# Substitutions in an antibody Fv against an ABM domain-containing protein

The target was an ABM domain-containing protein from an unclassified Pseudogymnoascus.

Target sequence: MAVDVIATIYAAPGKVDRVAELLGNHANWVQTNEPRTLRYELKRQVDSKTKVEELVMIETYADMEAIKEHGGTKEFRALGKILKEEGLVTAPTQIRFVKHVAGFSRL

Starting Fv, with each chain numbered sequentially: VH: EVKLEESGGGLVQPGGSMKLSCAASGFTFSKFSSDWVRQSPEKGLEWVAEIENKLHNYATNYAESVKGRFTISRDDSRSVVYLQMNNLKPEDTGIYYCTGFYPTYWGQGTTLTVSS VL: DIVLTQSPASLAVSLGQRATISCRASESLDAGGRLYLNWFQQKAGQPPKFLIYAAQLLDSGVPARFSGSGSGTDFSLIIHPVEEDDTAVYFCQQGADDKITFGGGTKLEIK

Co-folded model of the target and the binder:
């Protein structure tokens, strides 16, 4: 059963480009090394009425084993360490595990 | 089906040595890190050691309580993880579990008793 | 090292009622967009069995009466309704650093 995740990352002021770079580099590693991670897309909110420093990761894993594999890689754990140690985020990541209810993708 | 089978446990005197083995099957063992975790009534579940895959140069990490005495190693061609334990102490007594994939898979355990 | 403190150490719950098990971490377990807090169930004479990933996601085949919640340093495992098969010791486990740490366990009994 596929596992879908929507994660919101709260970049610190002035750090959104650095966070996006780190997450984007990791997405490239995932594309090469985690074939059972079916979707791993970094997006940024376009509504900027309040200068939002939020990034959104949209993820799909083939099953529970795939998401556990992803979360357990040294590369992903190192990313988390860098975000904490360099002060790149202001709040814990908001993580939602979601499932399909309705709708489609033309992709 | 995924299987992890530990072996090599037994009774040993303090100061002695023992080598544990863990045979893995049912998944691509070489892609993942592997860990040893032990369990005793006094300390509960206690992580012991980790060995990374080839991509991460087989890097190892150890619990402070076993550094310098225990050595984790792996043979990817045979899908086996080893734990060499030297200078054993009574507090090393417990059930030793081999785990795979950030401890998703667990073996049945092998018992080590360190006693006079 | 990150310390996990479970409470209570033991718990007796009537069949059909709610069991709540707490796990508190000495540091936040949010790392890189994951809550690195897992739950395990261990029945007598058996190895630990994986129960909940990332504080809230049930492992395959785990009954819906199990649930997990929490973030940061405070986490809960909830079993409702409790059934006889739930007699076990429950452990929280963290992997937010380079080491794996387990809580001391909570023994659940059906009274």
């Amino acid at each position: 059963m596929a596992v879908d995740v929507i994660a919101t990352i709260y970049a610190a002021p002035g750090k959104v480009d650095r966070v996006a770079e780190l997450l984007g580099n990791h997405a490239n590693w995932v594309q090469t090394n985690e074939p059972r991670t079916l979707r791993y897309e970094l997006k940024r909110q376009v509504d900027s009425k309040t200068k939002v420093e939020e990034l959104v990761m949209i993820e799909t894993y083939a099953d529970m084993e795939a998401i556990k594999e992803h979360g357990g890689t040294k590369e992903f754990r190192a990313l988390g360490k860098i975000l904490k140690e360099e002060g790149l985020v202001t709040a814990p990541t908001q993580i939602r595990f979601v499932k399909h209810v309705a709708g489609f993708s033309r992709l | 089906e995924v299987k992890l089978e530990e072996s090599g446990g037994g009774l040993v005197q303090p100061g002695g040595s023992m080598k544990l083995s863990c045979a893995a099957s049912g998944f691509t063992f070489s892609k993942f890190s592997s860990d040893w975790v032990r369990q005793s009534p006094e300390k509960g579940l206690e992580w012991v050691a980790e060995i990374e895959n080839k991509l991460h140069n087989y890097a190892t990490n150890y619990a402070e309580s076993v550094k310098g005495r225990f050595t984790i190693s792996r043979d990817d061609s045979r899908s086996v993880v080893y734990l060499q334990m030297n200078n054993l102490k009574p507090e090393d007594t417990g059930i030793y579990y081999c785990t795979g994939f950030y401890p998703t898979y667990w073996g049945q355990g092998t018992t080590l008793t360190v006693s006079s | 090292d990150i310390v996990l403190t479970q409470s209570p150490a033991s718990l007796a719950v009537s069949l059909g009622q709610r069991a709540t098990i707490s796990c508190r971490a000495s540091e936040s377990l949010d790392a890189g967009g994951r809550l690195y807090l897992n739950w395990f169930q261990q029945k007598a004479g058996q190895p630990p069995k994986f129960l909940i990933y990332a504080a809230q996601l049930l492992d395959s085949g785990v009954p819906a009466r199990f649930s997990g919640s929490g973030s940061g340093t405070d986490f809960s495992l909830i079993i409702h309704p409790v059934e006889e098969d739930d007699t076990a010791v429950y452990f929280c486990q963290q992997g937010a650093d380079d080491k794996i740490t387990f809580g001391g366990g909570t023994k659940l009994e059906i009274k």

All structures and binding effects described here were predicted by computation, and none was measured.

## 1. Light L58N

Light L58, in CDR-L2, only grazed target M64. Its substitution by asparagine was favored by the calculation over the starting design and was carried forward. The asparagine stayed just as marginal to M64, and light L57 lost its packing against target I67, so the contacts did not explain the gain.

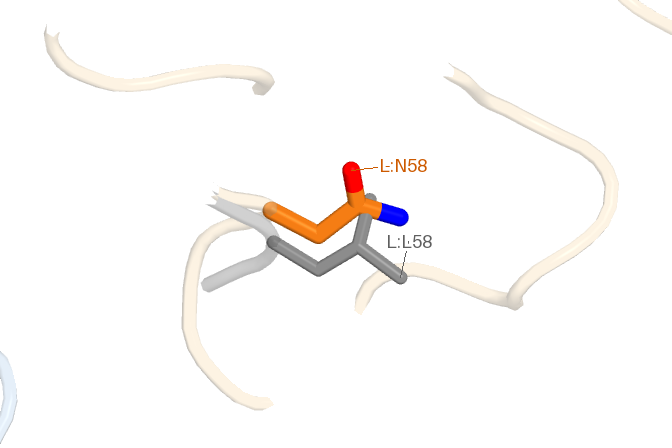
Light L58N, with the old side chain in gray and the new one in orange; target residues, blue in other close-ups, were too distant to draw. Only one of the repeated predictions is pictured each time, with dashes for its possible hydrogen bonds; a bond that most other predictions lack is treated as absent in the text.

## 2. Heavy E50W

Tryptophan replaced heavy E50, a CDR-H2 residue that formed a salt bridge with target K74. The calculation strongly disfavored this mutant, and it was dropped. No reliable pose emerged, so there were no new contacts to inspect. The lost charge, the added bulk or both may have been responsible.

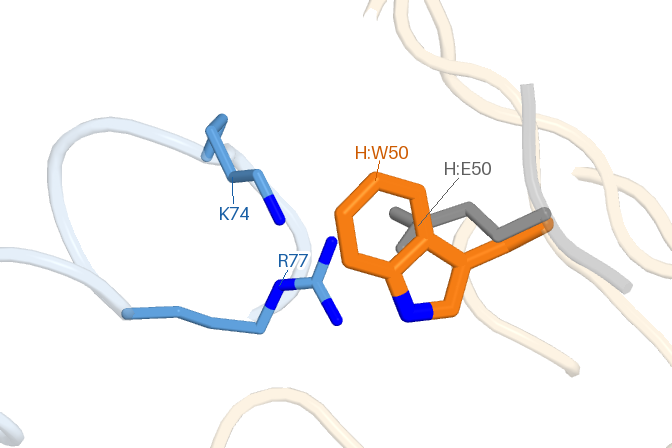
Heavy E50W laid onto the earlier design's pose, with target K74 and R77.

## 3. Heavy E52W

Heavy E52, also in CDR-H2, lay against target K74 and formed a salt bridge with it. Tryptophan here made little difference to the calculation and was not kept. The ring still packed against K74, and contacts appeared elsewhere, including hydrogen bonds from heavy K31 to the target N33 backbone and from heavy Y105 to target E69. This salt bridge seemed dispensable.

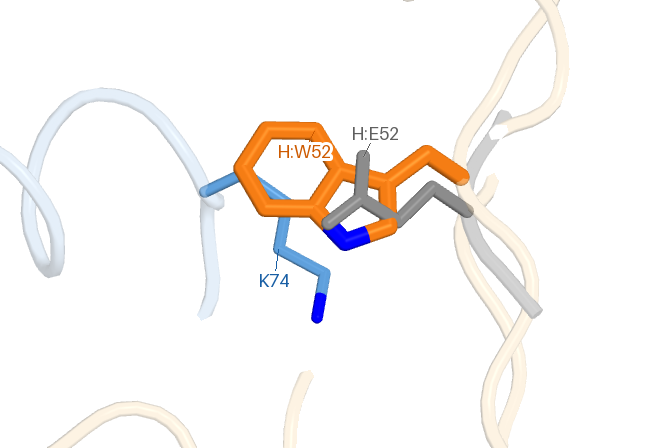
Heavy E52W beside target K74.

## 4. Light Y53W and D59N

Light Y53, a framework residue, rested against target I67 and K68. Light D59, in CDR-L2, formed a salt bridge with K68 while sitting near the like charge of target E65. Changing them to tryptophan and asparagine was disfavored, and neither substitution was retained.

The tryptophan additionally reached target M64, while the asparagine held K68 by a hydrogen bond. Light-chain contacts with target F76, P92 and F97 were lost elsewhere. Giving up the charge pair may have hurt, but its effect could not be separated from that of the larger ring.

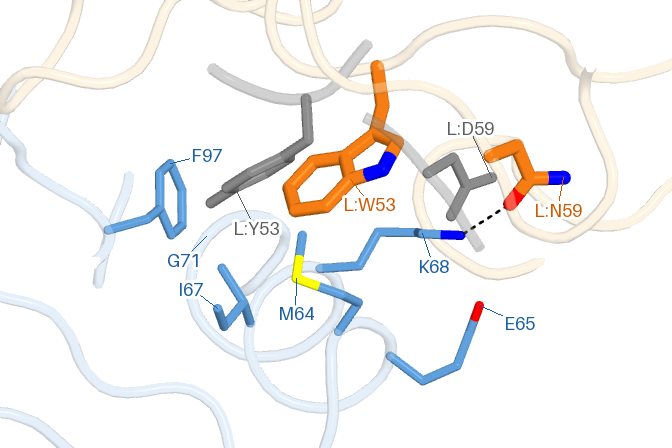
Light Y53W and D59N with target M64, E65, I67, K68, G71 and F97.

## 5. Light D59Q

Light D59, the salt-bridge partner of target K68, was next changed alone, to glutamine. This mutant was heavily disfavored relative to the best design so far and was discarded. It could not be placed on the target with confidence. Both neutral amides tried here appeared in poorer designs, suggesting that attraction to K68 outweighed any repulsion from target E65.

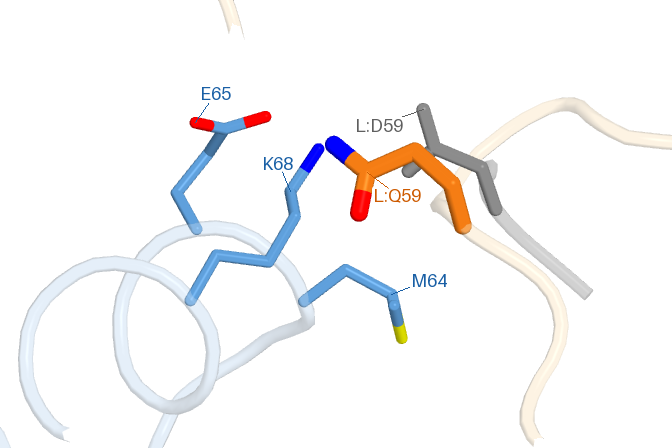
Light D59Q superimposed on the earlier design's pose, with target M64, E65 and K68.

## 6. Light G32L and R34Y

Two CDR-L1 residues changed together. Light G32, which only skimmed target F76, G80 and L83, became leucine. Light R34, which formed a salt bridge with target E59 and leaned on F76, became tyrosine. The calculation strongly favored the pair, and this became the best design so far.

The leucine packed against target F76, L79, G80 and L83, and the tyrosine against G71 and F76. Elsewhere, heavy T104 gained a hydrogen bond to target K68, and light Y53 gained one to the target M64 backbone. Covering a nonpolar helix face probably more than repaid the lost salt bridge, although neither substitution could be credited alone.

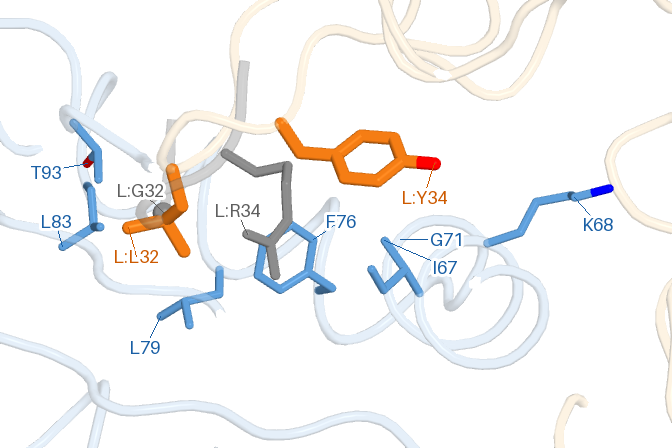
Light G32L and R34Y among target residues including G71, F76, L79 and L83.

## 7. Heavy F32L

Heavy F32, in CDR-H1, made only glancing contact with target E69 at this stage. Leucine in its place was disfavored, so the phenylalanine stayed. The leucine found no stable target contact, and other interactions disappeared: the salt bridge from heavy K31 to target E69, the packing of heavy H56 against target K74, and the hydrogen bond from heavy T104 to target K68. The ring may have helped position the surrounding loops.

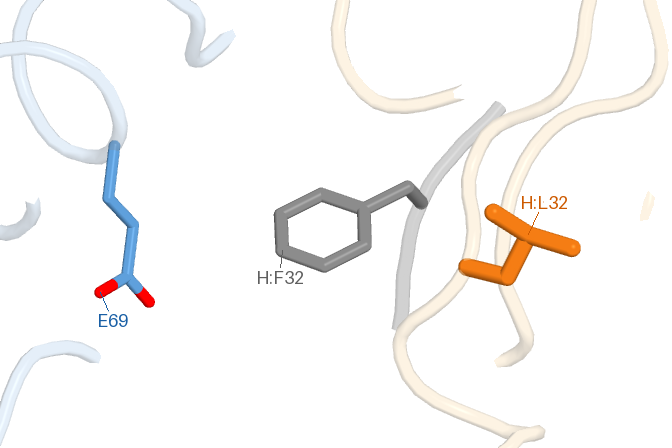
Heavy F32L near target E69.

## 8. Light A31L

Light A31, in CDR-L1, scarcely reached target F76 and G80. Lengthening it to leucine was favored by the calculation, and the substitution was adopted. The new side chain lay across target R77, G80 and K81. Glycine leaves an open spot on a helix, and arginine and lysine have nonpolar stems, so the leucine probably found a hydrophobic seat between charged neighbors.

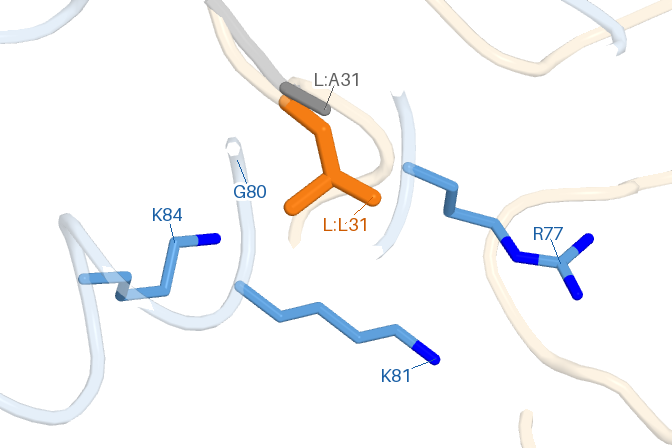
Light A31L with target R77, G80, K81 and K84.

## 9. Heavy F101K and light D98E

Heavy F101, in CDR-H3, packed against target E65, K68 and E69, while light D98, in CDR-L3, formed salt bridges with target K74 and R77. With lysine and glutamate in their respective places, the mutant came out about level with the best design so far and was not kept.

The lysine formed a salt bridge with E65, whereas the glutamate merely brushed R77. Heavy L55 also lost contact with target W29. The new charge pair may have offset these losses, but the individual effects remained unknown.

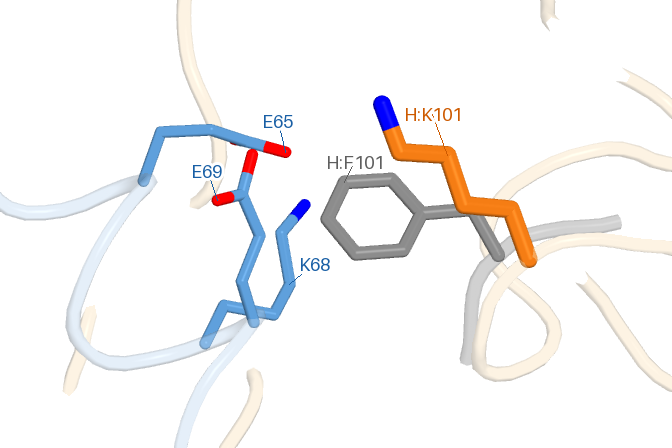
Heavy F101K with target E65, K68 and E69.

## 10. Light S28R

Arginine replaced light S28, a CDR-L1 residue just within reach of target K84. The calculation showed no clear preference, and serine remained. The arginine only grazed target K84 and P92, and the backbone hydrogen bond from light G95 to target R77 was lost. The position was probably too peripheral for a longer side chain to help.

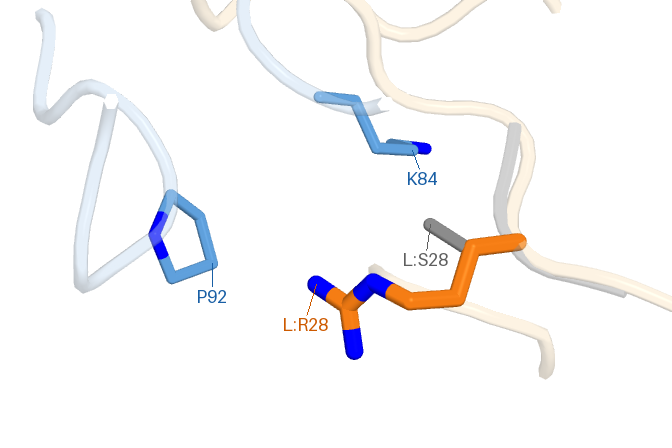
Light S28R near target K84 and P92.

## 11. Heavy H56N

Heavy H56, in CDR-H2, lay against target K74 and E75 and hydrogen-bonded to E75. Asparagine was neither favored nor disfavored, and it was not adopted. It kept only the K74 contact, while heavy F32 gained packing against target E69. The bond to E75 may have been worth little, as is common where water competes for polar groups.

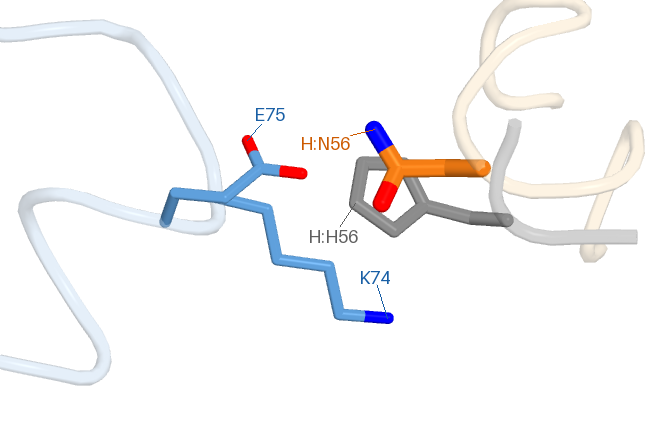
Heavy H56N with target K74 and E75.

## 12. Light L32F and G33Y

In CDR-L1, light L32 covered target F76, L79, G80 and L83, and light G33 lightly touched target T93 and I95. The calculation disfavored their replacement by phenylalanine and tyrosine, and the pair was set aside.

The pose shifted. The phenylalanine now lay against target K84, while the tyrosine met target I9, F76 and T93 and hydrogen-bonded to E59. Light L31 lost target R77, and heavy F101 and T104 lost their contacts with target K68. Adjacent rings may have been too bulky for the earlier fit, with the new contacts failing to compensate.

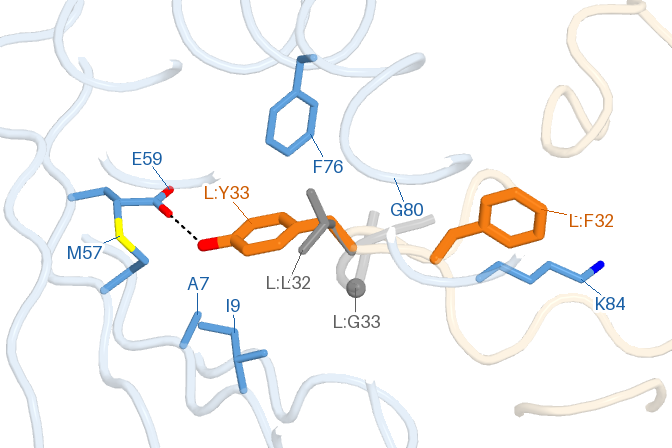
Light L32F and G33Y among target residues including I9, E59, F76, G80 and K84.

## 13. Heavy L55F

Heavy L55, in CDR-H2, rested on target W29. Phenylalanine at this position was disfavored, and leucine was retained. The ring made no lasting target contact, and the hydrogen bond from heavy T104 to target K68 disappeared. Aromatic rings pair well only in a suitable geometry, and this site apparently suited the smaller, branched side chain better.

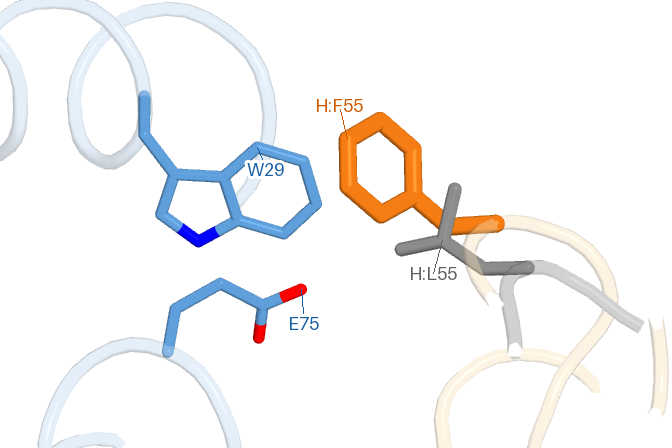
Heavy L55F with target W29 and E75.

## 14. Heavy Y102F

Heavy Y102, in CDR-H3, packed against target K68 and G72. Removing its hydroxyl to give phenylalanine left the prediction essentially unchanged, and the substitution was not carried forward. Both contacts persisted, and heavy F32 gained packing against target E69. The ring therefore seemed sufficient for this position's role.

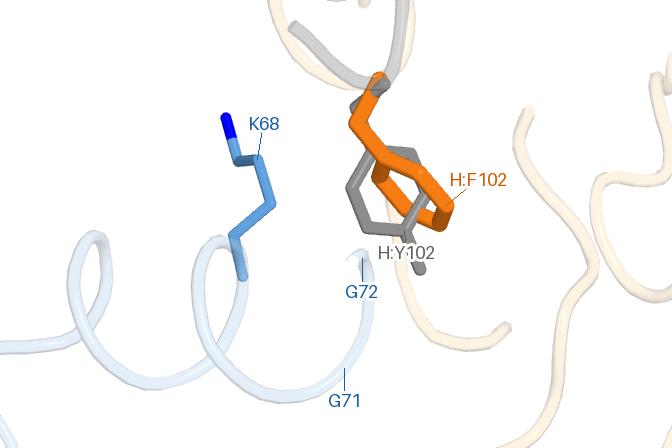
Heavy Y102F with target K68, G71 and G72.

## 15. Light L31A and Y36W

Light L31, which lay across target R77, G80 and K81, was returned to alanine. Light Y36, also in CDR-L1, became tryptophan; it had packed against target G71 and R77 and hydrogen-bonded to the G71 backbone. The calculation disfavored this mutant by a wide margin, and it was rejected.

The alanine hardly reached target F76. The tryptophan contacted G71, F76 and R77 but lacked the backbone hydrogen bond, and heavy T104 and light Y53 lost their hydrogen bonds too. Undoing the gain of mutant 8 probably explained part of the decline, and losing the tyrosine hydroxyl may have added to it.

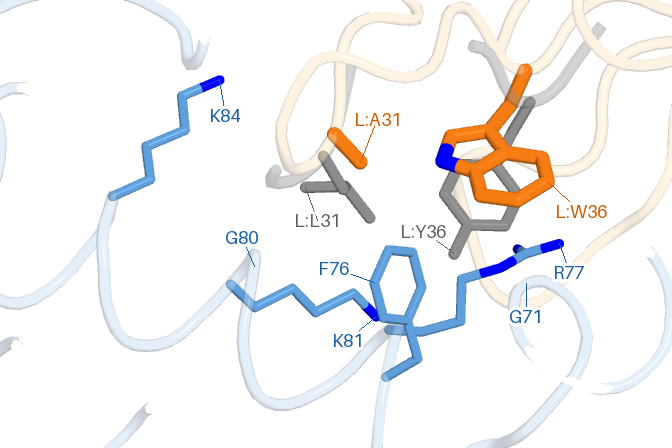
Light L31A and Y36W with target G71, F76, R77, G80, K81 and K84.

## 16. Heavy E52S

Heavy E52, with its packing and salt bridge to target K74, was shortened to serine. The calculation rated the mutant about equal to the best design so far, and glutamate stayed. The serine made only faint contact with K74. Since tryptophan had also been tolerated, neither charge nor size seemed to matter much here.

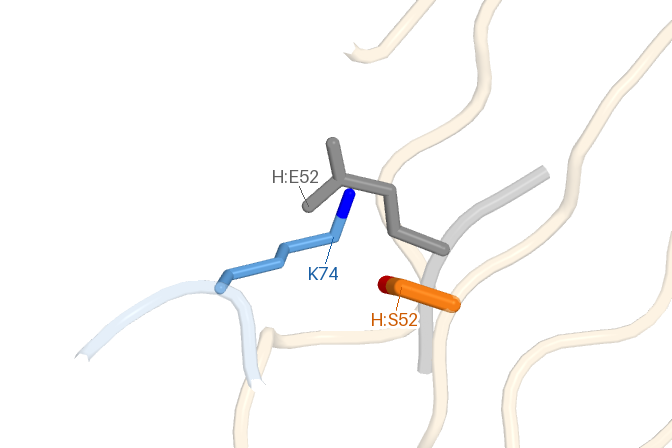
Heavy E52S beside target K74.

## The resulting design and what the predictions favored

The best design overall was mutant 8, which carried light A31L, G32L, R34Y and L58N. The calculation strongly favored it over the start, and its interface was predicted with confidence.

Final sequence: VH: EVKLEESGGGLVQPGGSMKLSCAASGFTFSKFSSDWVRQSPEKGLEWVAEIENKLHNYATNYAESVKGRFTISRDDSRSVVYLQMNNLKPEDTGIYYCTGFYPTYWGQGTTLTVSS VL: DIVLTQSPASLAVSLGQRATISCRASESLDLLGYLYLNWFQQKAGQPPKFLIYAAQLNDSGVPARFSGSGSGTDFSLIIHPVEEDDTAVYFCQQGADDKITFGGGTKLEIK

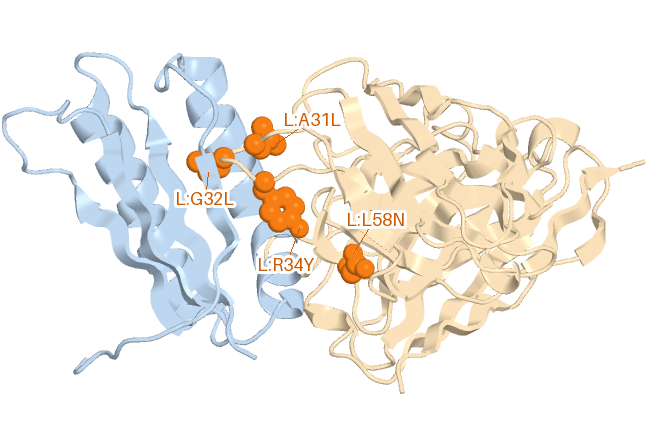
The whole final complex, with the target in pale blue, the binder in pale orange and the side chains that differed from the start as orange spheres.

The predictions chiefly favored nonpolar coverage of the target helix from F76 to L83 by CDR-L1. The preferred combination had leucines at light 31 and 32 and tyrosines at light 34 and 36, the latter hydrogen-bonded to the target G71 backbone. Asparagine was preferred at light 58 for no evident structural reason.

Target K68 formed a second center, where the predictions favored an acidic side chain at light 59. Light F50 and Y53 and heavy F101 and Y102 surrounded that lysine with rings, and heavy T104 supplied a hydrogen bond that several disfavored mutants lost. The predictions also favored keeping glutamate at heavy 50, phenylalanine at heavy 32 and leucine at heavy 55. Light L57 covered target M64 and F97, and light D97 and D98 paired with the target's basic K74, R77 and K81, although none of these binder residues was tested alone.

The changes to avoid, by these predictions, were neutral amides at light 59, large rings at heavy 50 or 55, paired rings at light 32 and 33, and alanine at light 31 together with tryptophan at light 36. Heavy 52 and 56, light 28 and the hydroxyl of heavy Y102 tolerated the changes tried but offered no predicted gain in binding.